The target is a YkgJ family cysteine cluster protein from Methanogenium.

Target sequence: MEKVHDLAEEIRKTGFQCLMCGGCCARGEDDGMLVLVSAPEIRAIMDHTGLAWDEIAEPYPEWIPAEGGGEFTLAWCLRRTEKACIFLDEQKRCTIYPARPLICRTYPFALEEGSLSVYACPGTGHTPSCSEAETLAEECIRRDSAETKDAERTREIFMTMELGPNEHAVVDSEGVKRIWVK

Starting binder sequence: MKRLRQLLPAMGYLPFARELYEEFNEFARAVENGESGLSDEEVEEVVDEYLEIAEKLWRKHIKKFRNGNRKKR

A model of the two together, with the target as the first chain:
């Protein structure tokens, strides 16, 4: 497709080679580098690892007050240790590599509003192979499409949600998932 | 008007849509009180415009979450 070709060319111009540094899986200086995950992505990790949902994911830490007195957030993140994603091992390898979330497959590249965005990564500026650039372009497009559909489903659920006092929930593409906090 | 009623509660939760919520709420009140001067068809056109704006705001907000607090190069 023409979009893949153009995007791959932009990726080649930027250049990228993973240095296996583990930085995108580690906590950043500002407690950044969150790995947002959709409900389908969490379930894929559950299938791959045998872990429970609560062992894999935690709520995105931006809580929004609901009119009824509870609080909600609109996303899940992979759980982290004090230093990094729980799936980053001591050799800086991802223990769930075949089941990586889409953001992890495409970093540092993203398709945003039809254009390539490039995020901070020490691997940028290195020449990729031609096939790697096309693969990254395809994954960026796939991620953008999947996240758009997931967001639309989440909005539909959010439009009908009801949340009472002292309730905390994550609203995702599958429903309102109430969690116990405190 | 039914779509108006469906949109209004959800917008009230969202800080990033507060201005739109306030404007939409004033419009809804005027329609319900018979003060808008608009036909039913004209009301539906305004509701469609608000829905489109709300949809765009939702997409932008969700995309902010999706960047995971990462810094652009």
């Amino acid at each position: 497709m023409e979009k893949v070709h153009d995007l791959a060319e932009e990726i080649r111009k930027t250049g990228f080679q993973c240095l296996m540094c583990g930085g995108c899986c580690a906590r950043g200086e500002d407690d950044g580098m969150l790995v947002l995950v959709s409900a389908p992505e969490i379930r894929a990790i559950m299938d791959h690892t045998g872990l429970a949902w609560d062992e894999i994911a935690e709520p995105y830490p931006e809580w929004i007050p609901a009119e009824g007195g509870g609080e909600f957030t609109l996303a899940w993140c992979l759980r982290r240790t004090e230093k990094a994603c729980i799936f980053l091992d001591e050799q800086k390898r991802c223990t769930i590599y075949p089941a990586r979330p889409l953001i992890c497959r495409t970093y540092p590249f993203a398709l945003e509003e039809g254009s390539l965005s490039v995020y901070a990564c020490p691997g940028t500026g290195h020449t990729p192979s031609c096939s790697e650039a096309e693969t990254l372009a395809e994954e960026c497009i796939r991620r953008d499409s999947a996240e758009t559909k997931d967001a639309e489903r989440t909005r539909e659920i959010f439009m009908t949600m009801e949340l009472g006092p002292n309730e905390h929930a994550v609203v995702d593409s599958e429903g309102v998932k109430r969690i116990w906090v405190k | 008007m039914k779509r108006l009623r469906q949109l209004l509660p959800a917008m009230g939760y969202l800080p990033f849509a507060r201005e739109l919520y306030e404007e939409f709420n004033e419009f809804a009140r005027a329609v319900e009180n018979g003060e808008s001067g608009l036909s039913d068809e004209e009301v539906e056109e305004v509701v469609d415009e608000y829905l489109e704006i709300a949809e765009k705001l939702w997409r932008k907000h969700i995309k902010k979450f999706r960047n995971g607090n990462r810094k652009k190069r």

All structures and binding effects described here are computed; none are measured.

The starting binder has no reliably modelled position on the target, so its loop residue Lys71 has no assignable contacts. Would swapping lysine 71 to serine make a stronger or a weaker candidate?

Result: Neither; the predictions are about equal. The binder still cannot be placed with confidence, and the swap is not kept.

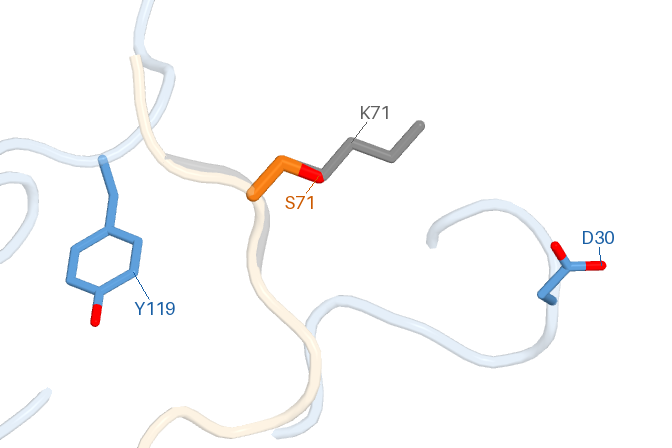
Lysine 71 to serine, with the old side chain in gray, the new one in orange, and target Asp30 and Tyr119 in blue. The close-ups each come from a single predicted structure, whose polar contacts are dashed; the text counts only contacts that most of the models share.

Ile62, in the starting binder's third helix, likewise has no assignable contacts. Would isoleucine 62 to methionine be expected to raise or lower binding?

Result: Raise it greatly, and this becomes the best design so far. The binder now takes a defined position, with Met62 against target Leu74 and Ala151. Flexible, unbranched methionine may fit this nonpolar patch better than branched isoleucine.

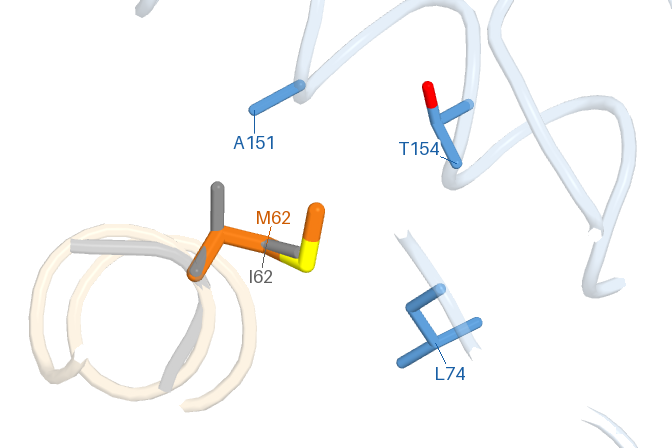
Isoleucine 62 to methionine, with target Leu74, Ala151 and Thr154.

In the same helix, binder Glu55 rests against target Arg155 and near the like charge of target Glu152. Does glutamate 55 to arginine give the target a stronger partner than the best design so far?

Result: No, a roughly equivalent one is predicted, and Glu55 stays. Arg55 still touches Arg155, so the swap may merely trade one like-charge neighbor for another.

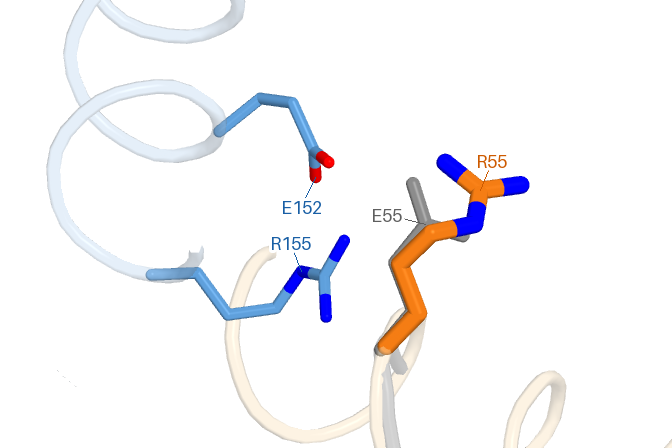
Glutamate 55 to arginine, with target Glu152 and Arg155.

Leu14, in a binder loop, lies against target Phe158. Would leucine 14 to asparagine make a stronger or a weaker candidate?

Result: Weaker, by prediction, so Leu14 stays. Asn14 makes no lasting target contact. Binder Ala10 also loses target Phe158 and Met159, and binder Tyr13 loses target Ala66, though binder Arg3 reaches target Met159 and Met161. A polar amide probably suits this greasy surface poorly.

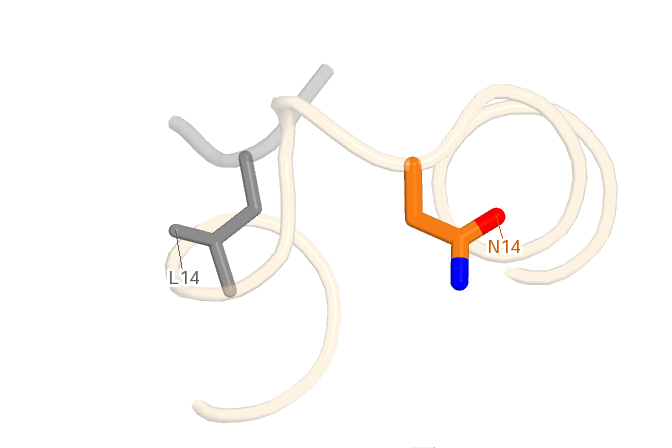
Leucine 14 to asparagine, with the old binder laid onto the new pose and no target residue close enough to draw.

The binder's terminal Arg73 touches target Val118, and their backbones hydrogen-bond. Relative to the best design so far, would arginine 73 to isoleucine raise or lower binding?

Result: Neither; predicted binding hardly changes, and the swap is dropped. Ile73 keeps these contacts and also touches target Ala120. The backbone bond needs no particular side chain, which may explain the tolerance.

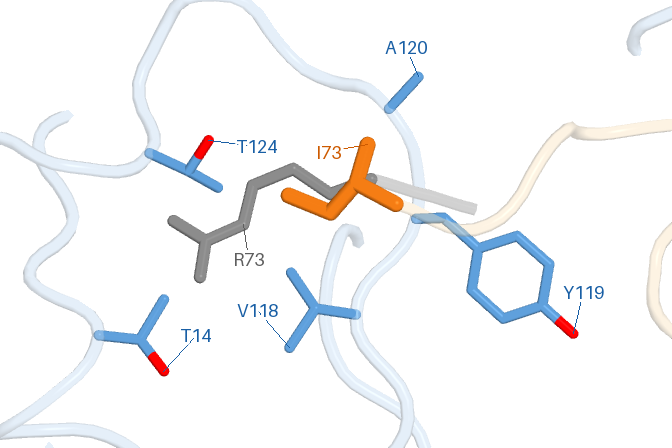
Arginine 73 to isoleucine, with target Val118, Tyr119 and Ala120.

Trp58, in the binder's third helix, sits against target Leu74, Thr154, Arg155 and Phe158 and hydrogen-bonds to the backbone of target Ala151. Does tryptophan 58 to methionine give the target a stronger partner?

Result: No, a far weaker one is predicted, and Trp58 stays. The binder loses its defined position. Methionine is hydrophobic, but presumably cannot replace the broad ring and its hydrogen-bond donor.

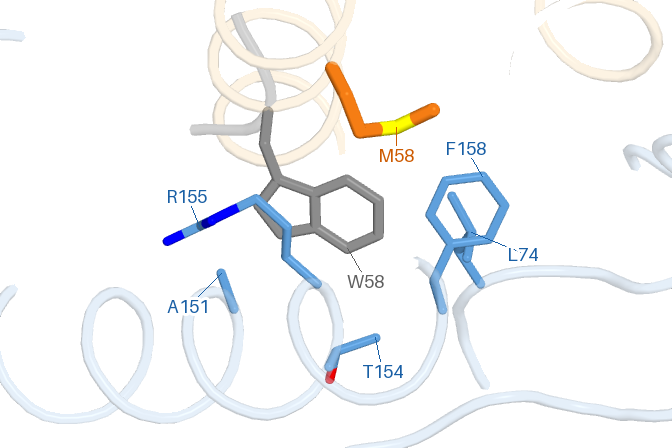
Tryptophan 58 to methionine, with target Leu74, Ala151, Thr154, Arg155 and Phe158.

Starting from those same Trp58 contacts, would swapping the binder's tryptophan 58 to glutamine make a stronger or a weaker candidate?

Result: Far weaker in the prediction, and the swap is rejected. Again no reliable arrangement emerges. Glutamine can donate a hydrogen bond, which suggests that a donor without the large ring is not enough.

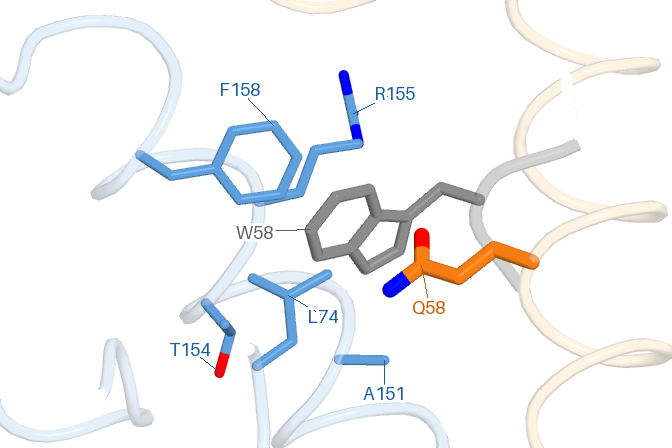
Tryptophan 58 to glutamine, with target Leu74, Ala151, Thr154, Arg155 and Phe158.

Ala54, in the binder's third helix, has no consistent contact with the target. Would alanine 54 to phenylalanine be expected to raise or lower binding?

Result: Raise it, most likely, and Phe54 joins Met62 in the best design so far. The ring meets target Arg155, Phe158 and Met159, apparently covering surface that alanine is too short to reach.

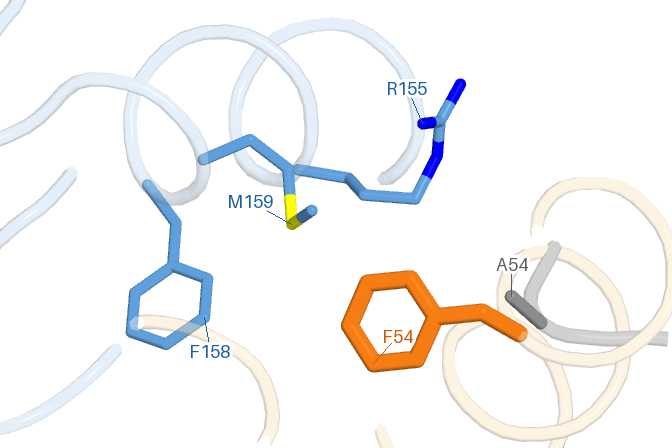
Alanine 54 to phenylalanine, with target Arg155, Phe158 and Met159.

With binder Phe54 now against target Arg155, Phe158 and Met159, does phenylalanine 54 to valine give the target a stronger partner?

Result: No, a weaker one is predicted, so Phe54 stays. Val54 holds no steady contact, and binder Leu14 parts from target Phe72. Since alanine and valine both fall short, this position seems to need reach as well as hydrophobicity.

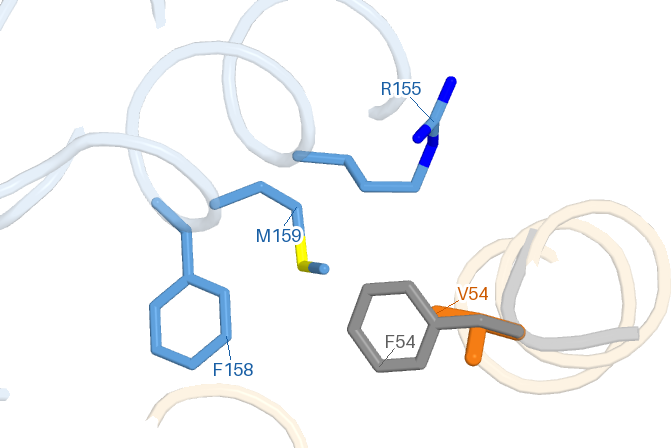
Phenylalanine 54 to valine, with target Arg155, Phe158 and Met159.

Arg70, in the binder's tail loop, hydrogen-bonds to the backbone of target Met33 and Leu34 and lies against target Met33, Ile103, Tyr107 and Tyr119. Would arginine 70 to aspartate make a stronger or a weaker candidate?

Result: Weaker, as modelled, and Arg70 stays. Asp70 only touches Met33 and hydrogen-bonds to Tyr107. Binder Gly68 loses its backbone bonds to Met33 and Leu34, and binder Lys72 leaves Tyr119. A short, charged side chain probably fills this largely nonpolar site poorly.

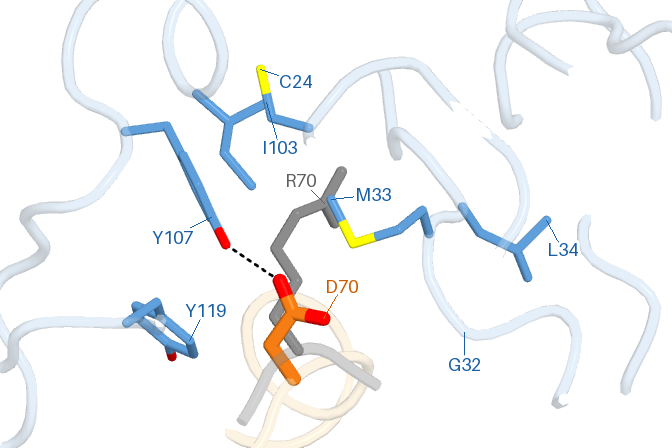
Arginine 70 to aspartate, with target Met33, Leu34, Ile103, Tyr107 and Tyr119.

Asn67, in the binder's third helix, hydrogen-bonds to target Glu112 and Tyr119 and leans on the latter. Would asparagine 67 to leucine raise or lower binding?

Result: Neither; expected binding is about the same, and Asn67 stays. Leu67 touches both residues without hydrogen bonds. Binder Lys63 gains a hydrogen bond to target Thr148, while binder Gly68 loses its backbone bonds and binder Leu14 loses target Phe72. Gains and losses may cancel.

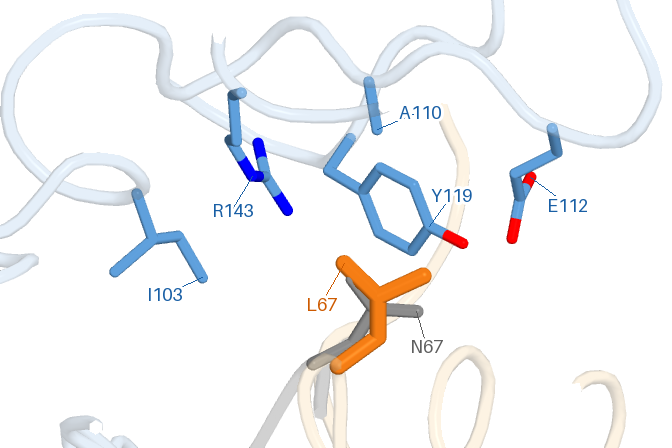
Asparagine 67 to leucine, with target Glu112, Tyr119 and Arg143.

Binder Arg70 still spans target Met33, Leu34, Ile103, Tyr107 and Tyr119. Does arginine 70 to tryptophan give the target a stronger partner than the best design so far?

Result: No, a comparable one is predicted, and the swap is not kept. Trp70 touches all these residues plus target Cys24 and Val35, and retains the bond to the Leu34 backbone. Binder Arg66 gains a bond to the backbone of target Glu147, while the Gly68 bonds again disappear. Taken with aspartate, this suggests that bulk and a hydrogen-bond donor matter more here than positive charge.

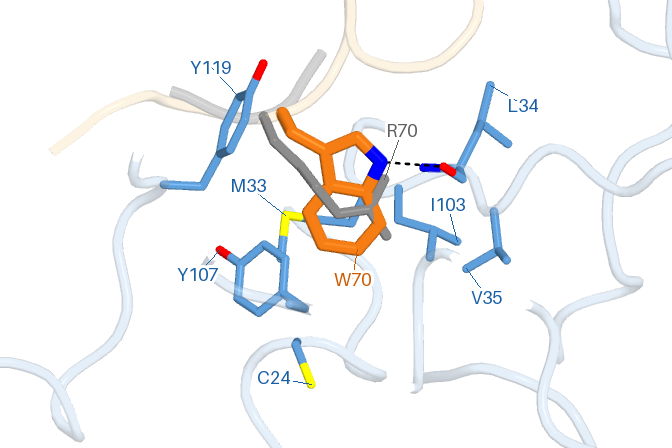
Arginine 70 to tryptophan, with target Cys24, Met33, Leu34, Val35, Ile103, Tyr107 and Tyr119.

Lys63, in the binder's third helix, grazes target Glu113. Would lysine 63 to threonine make a stronger or a weaker candidate?

Result: Neither; it is modelled as about equivalent, and Lys63 stays. Thr63 has no persistent target contact, but there was probably little to lose.

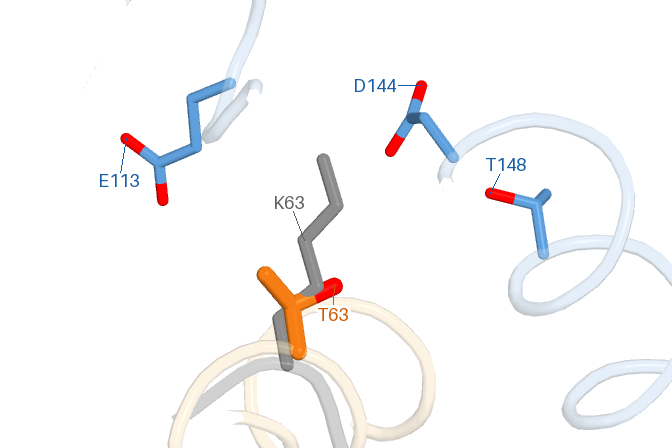
Lysine 63 to threonine, with target Glu113, Asp144 and Thr148.

Pro9, in the binder's first helix, makes no regular contact with the target. Would proline 9 to arginine be expected to raise or lower binding?

Result: Raise it, most likely, and Arg9 enters the best design so far. It forms a salt bridge with target Glu67 and hydrogen-bonds to the backbone of target Met161. Binder Lys63 gains bonds to target Asp144 and Thr148, while binder Leu14 leaves target Phe72 and the Gly68 bonds are lost. The gain could come from the new polar contacts, from removing proline from a helix, or both.

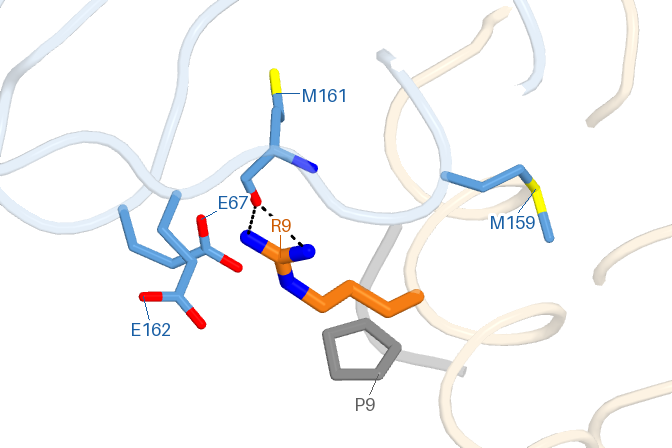
Proline 9 to arginine, with target Glu67, Met159, Met161 and Glu162.

Tyr13, also in the binder's first helix, touches target Ala66, Glu67, Phe72, Phe158 and Met161 and hydrogen-bonds to Glu67. Does tyrosine 13 to arginine give the target a stronger partner?

Result: No, a similar one is predicted, and Tyr13 stays. Arg13 retains only Phe158 and Met161. Binder Leu7 loses target Met159 and binder Arg9 loses its salt bridge, but binder Leu14 and Pro15 reach target Phe72 and Ile64, respectively, which may compensate.

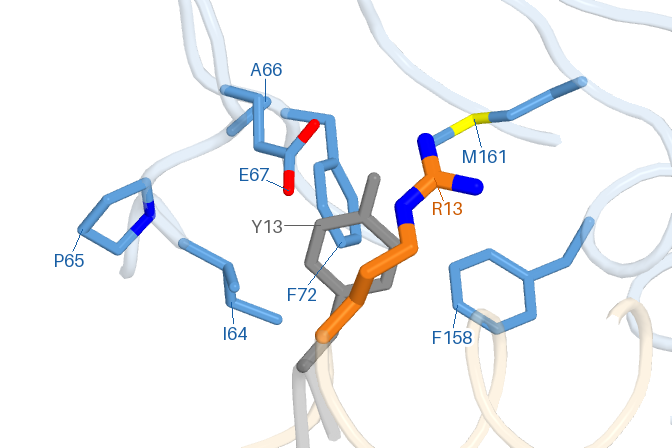
Tyrosine 13 to arginine, with target Ala66, Glu67, Phe72, Phe158 and Met161.

Binder Trp58 now rests on target Leu74, Ala151, Thr154, Arg155 and Phe158, still bonded to the Ala151 backbone. Would tryptophan 58 to aspartate make a stronger or a weaker candidate?

Result: Far weaker, by prediction, so Trp58 stays. Asp58 contacts only Arg155, forming a salt bridge. Binder Arg9 gains contacts, including a salt bridge with target Glu162, while binder Tyr13, Phe54 and Lys63 lose some. Charge pairing apparently cannot make up for the missing ring.

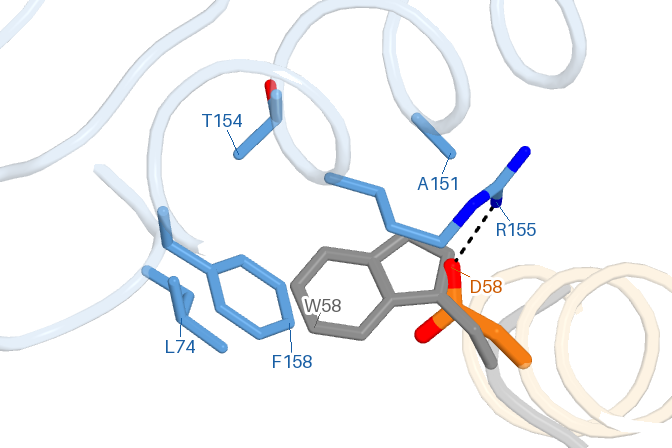
Tryptophan 58 to aspartate, with target Leu74, Ala151, Thr154, Arg155 and Phe158.

In the best design so far, binder Glu55 lies against target Arg155 and forms a salt bridge with it. Would glutamate 55 to phenylalanine be expected to raise or lower binding?

Result: Lower it greatly, and Glu55 stays. The binder sits differently, with Phe55 on target Leu74, Thr154, Arg155 and Phe158, the patch that binder Trp58 had occupied. Arginine was tolerated here in an earlier design, so competition for that patch seems a likelier cause than the lost negative charge alone.

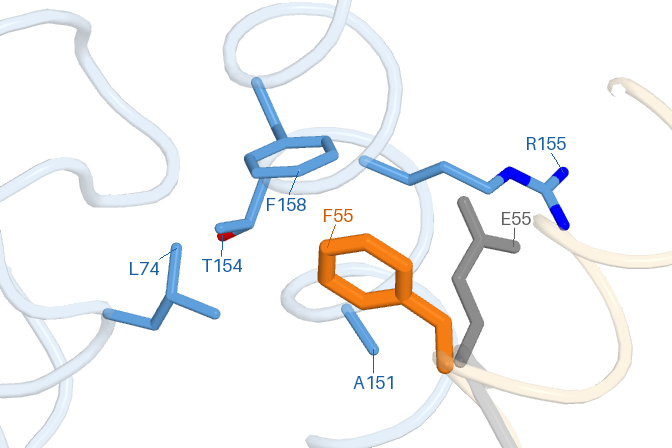
Glutamate 55 to phenylalanine, with the old binder laid onto the new pose and target Leu74, Ala151, Thr154, Arg155 and Phe158 drawn.

The best design overall combines isoleucine 62 to methionine, alanine 54 to phenylalanine and proline 9 to arginine. It is predicted to bind far better than the start, with a confidently modelled interface.

Final binder sequence: MKRLRQLLRAMGYLPFARELYEEFNEFARAVENGESGLSDEEVEEVVDEYLEIFEKLWRKHMKKFRNGNRKKR

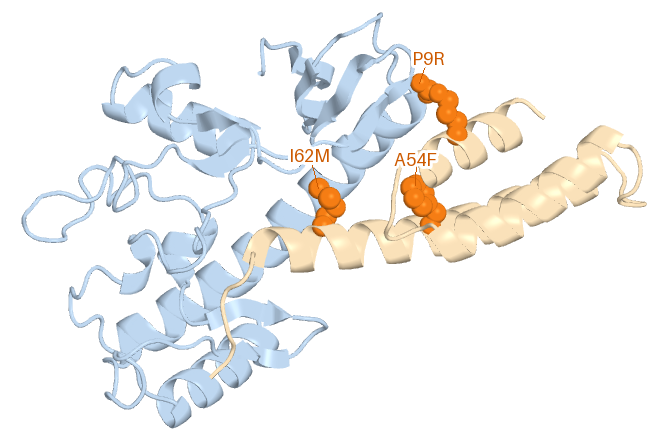
The whole final complex, with the target in pale blue, the binder in pale orange and the side chains that differ from the start as orange spheres.

The predictions favor a binder whose third helix covers the target patch formed by Leu74, Ala151, Thr154, Arg155, Phe158 and Met159. That calls for tryptophan at binder position 58, flanked by a flexible methionine at 62 and a large hydrophobic side chain, such as phenylalanine, at 54. Nearby, they favor nonpolar Leu14 against target Phe158 and arginine over proline at binder position 9, near target Glu67. In the binder's tail, position 70 suits a large hydrogen-bond donor, either arginine or tryptophan. Binder positions 13, 63, 67 and 73 each tolerate the one alternative tried.

The predictions argue against replacing the binder's Trp58, shrinking position 54, or placing asparagine at 14 or aspartate at 70. They also caution against adding rings indiscriminately: phenylalanine helps at 54, but at neighboring 55 it shifts the binder and sharply lowers predicted binding.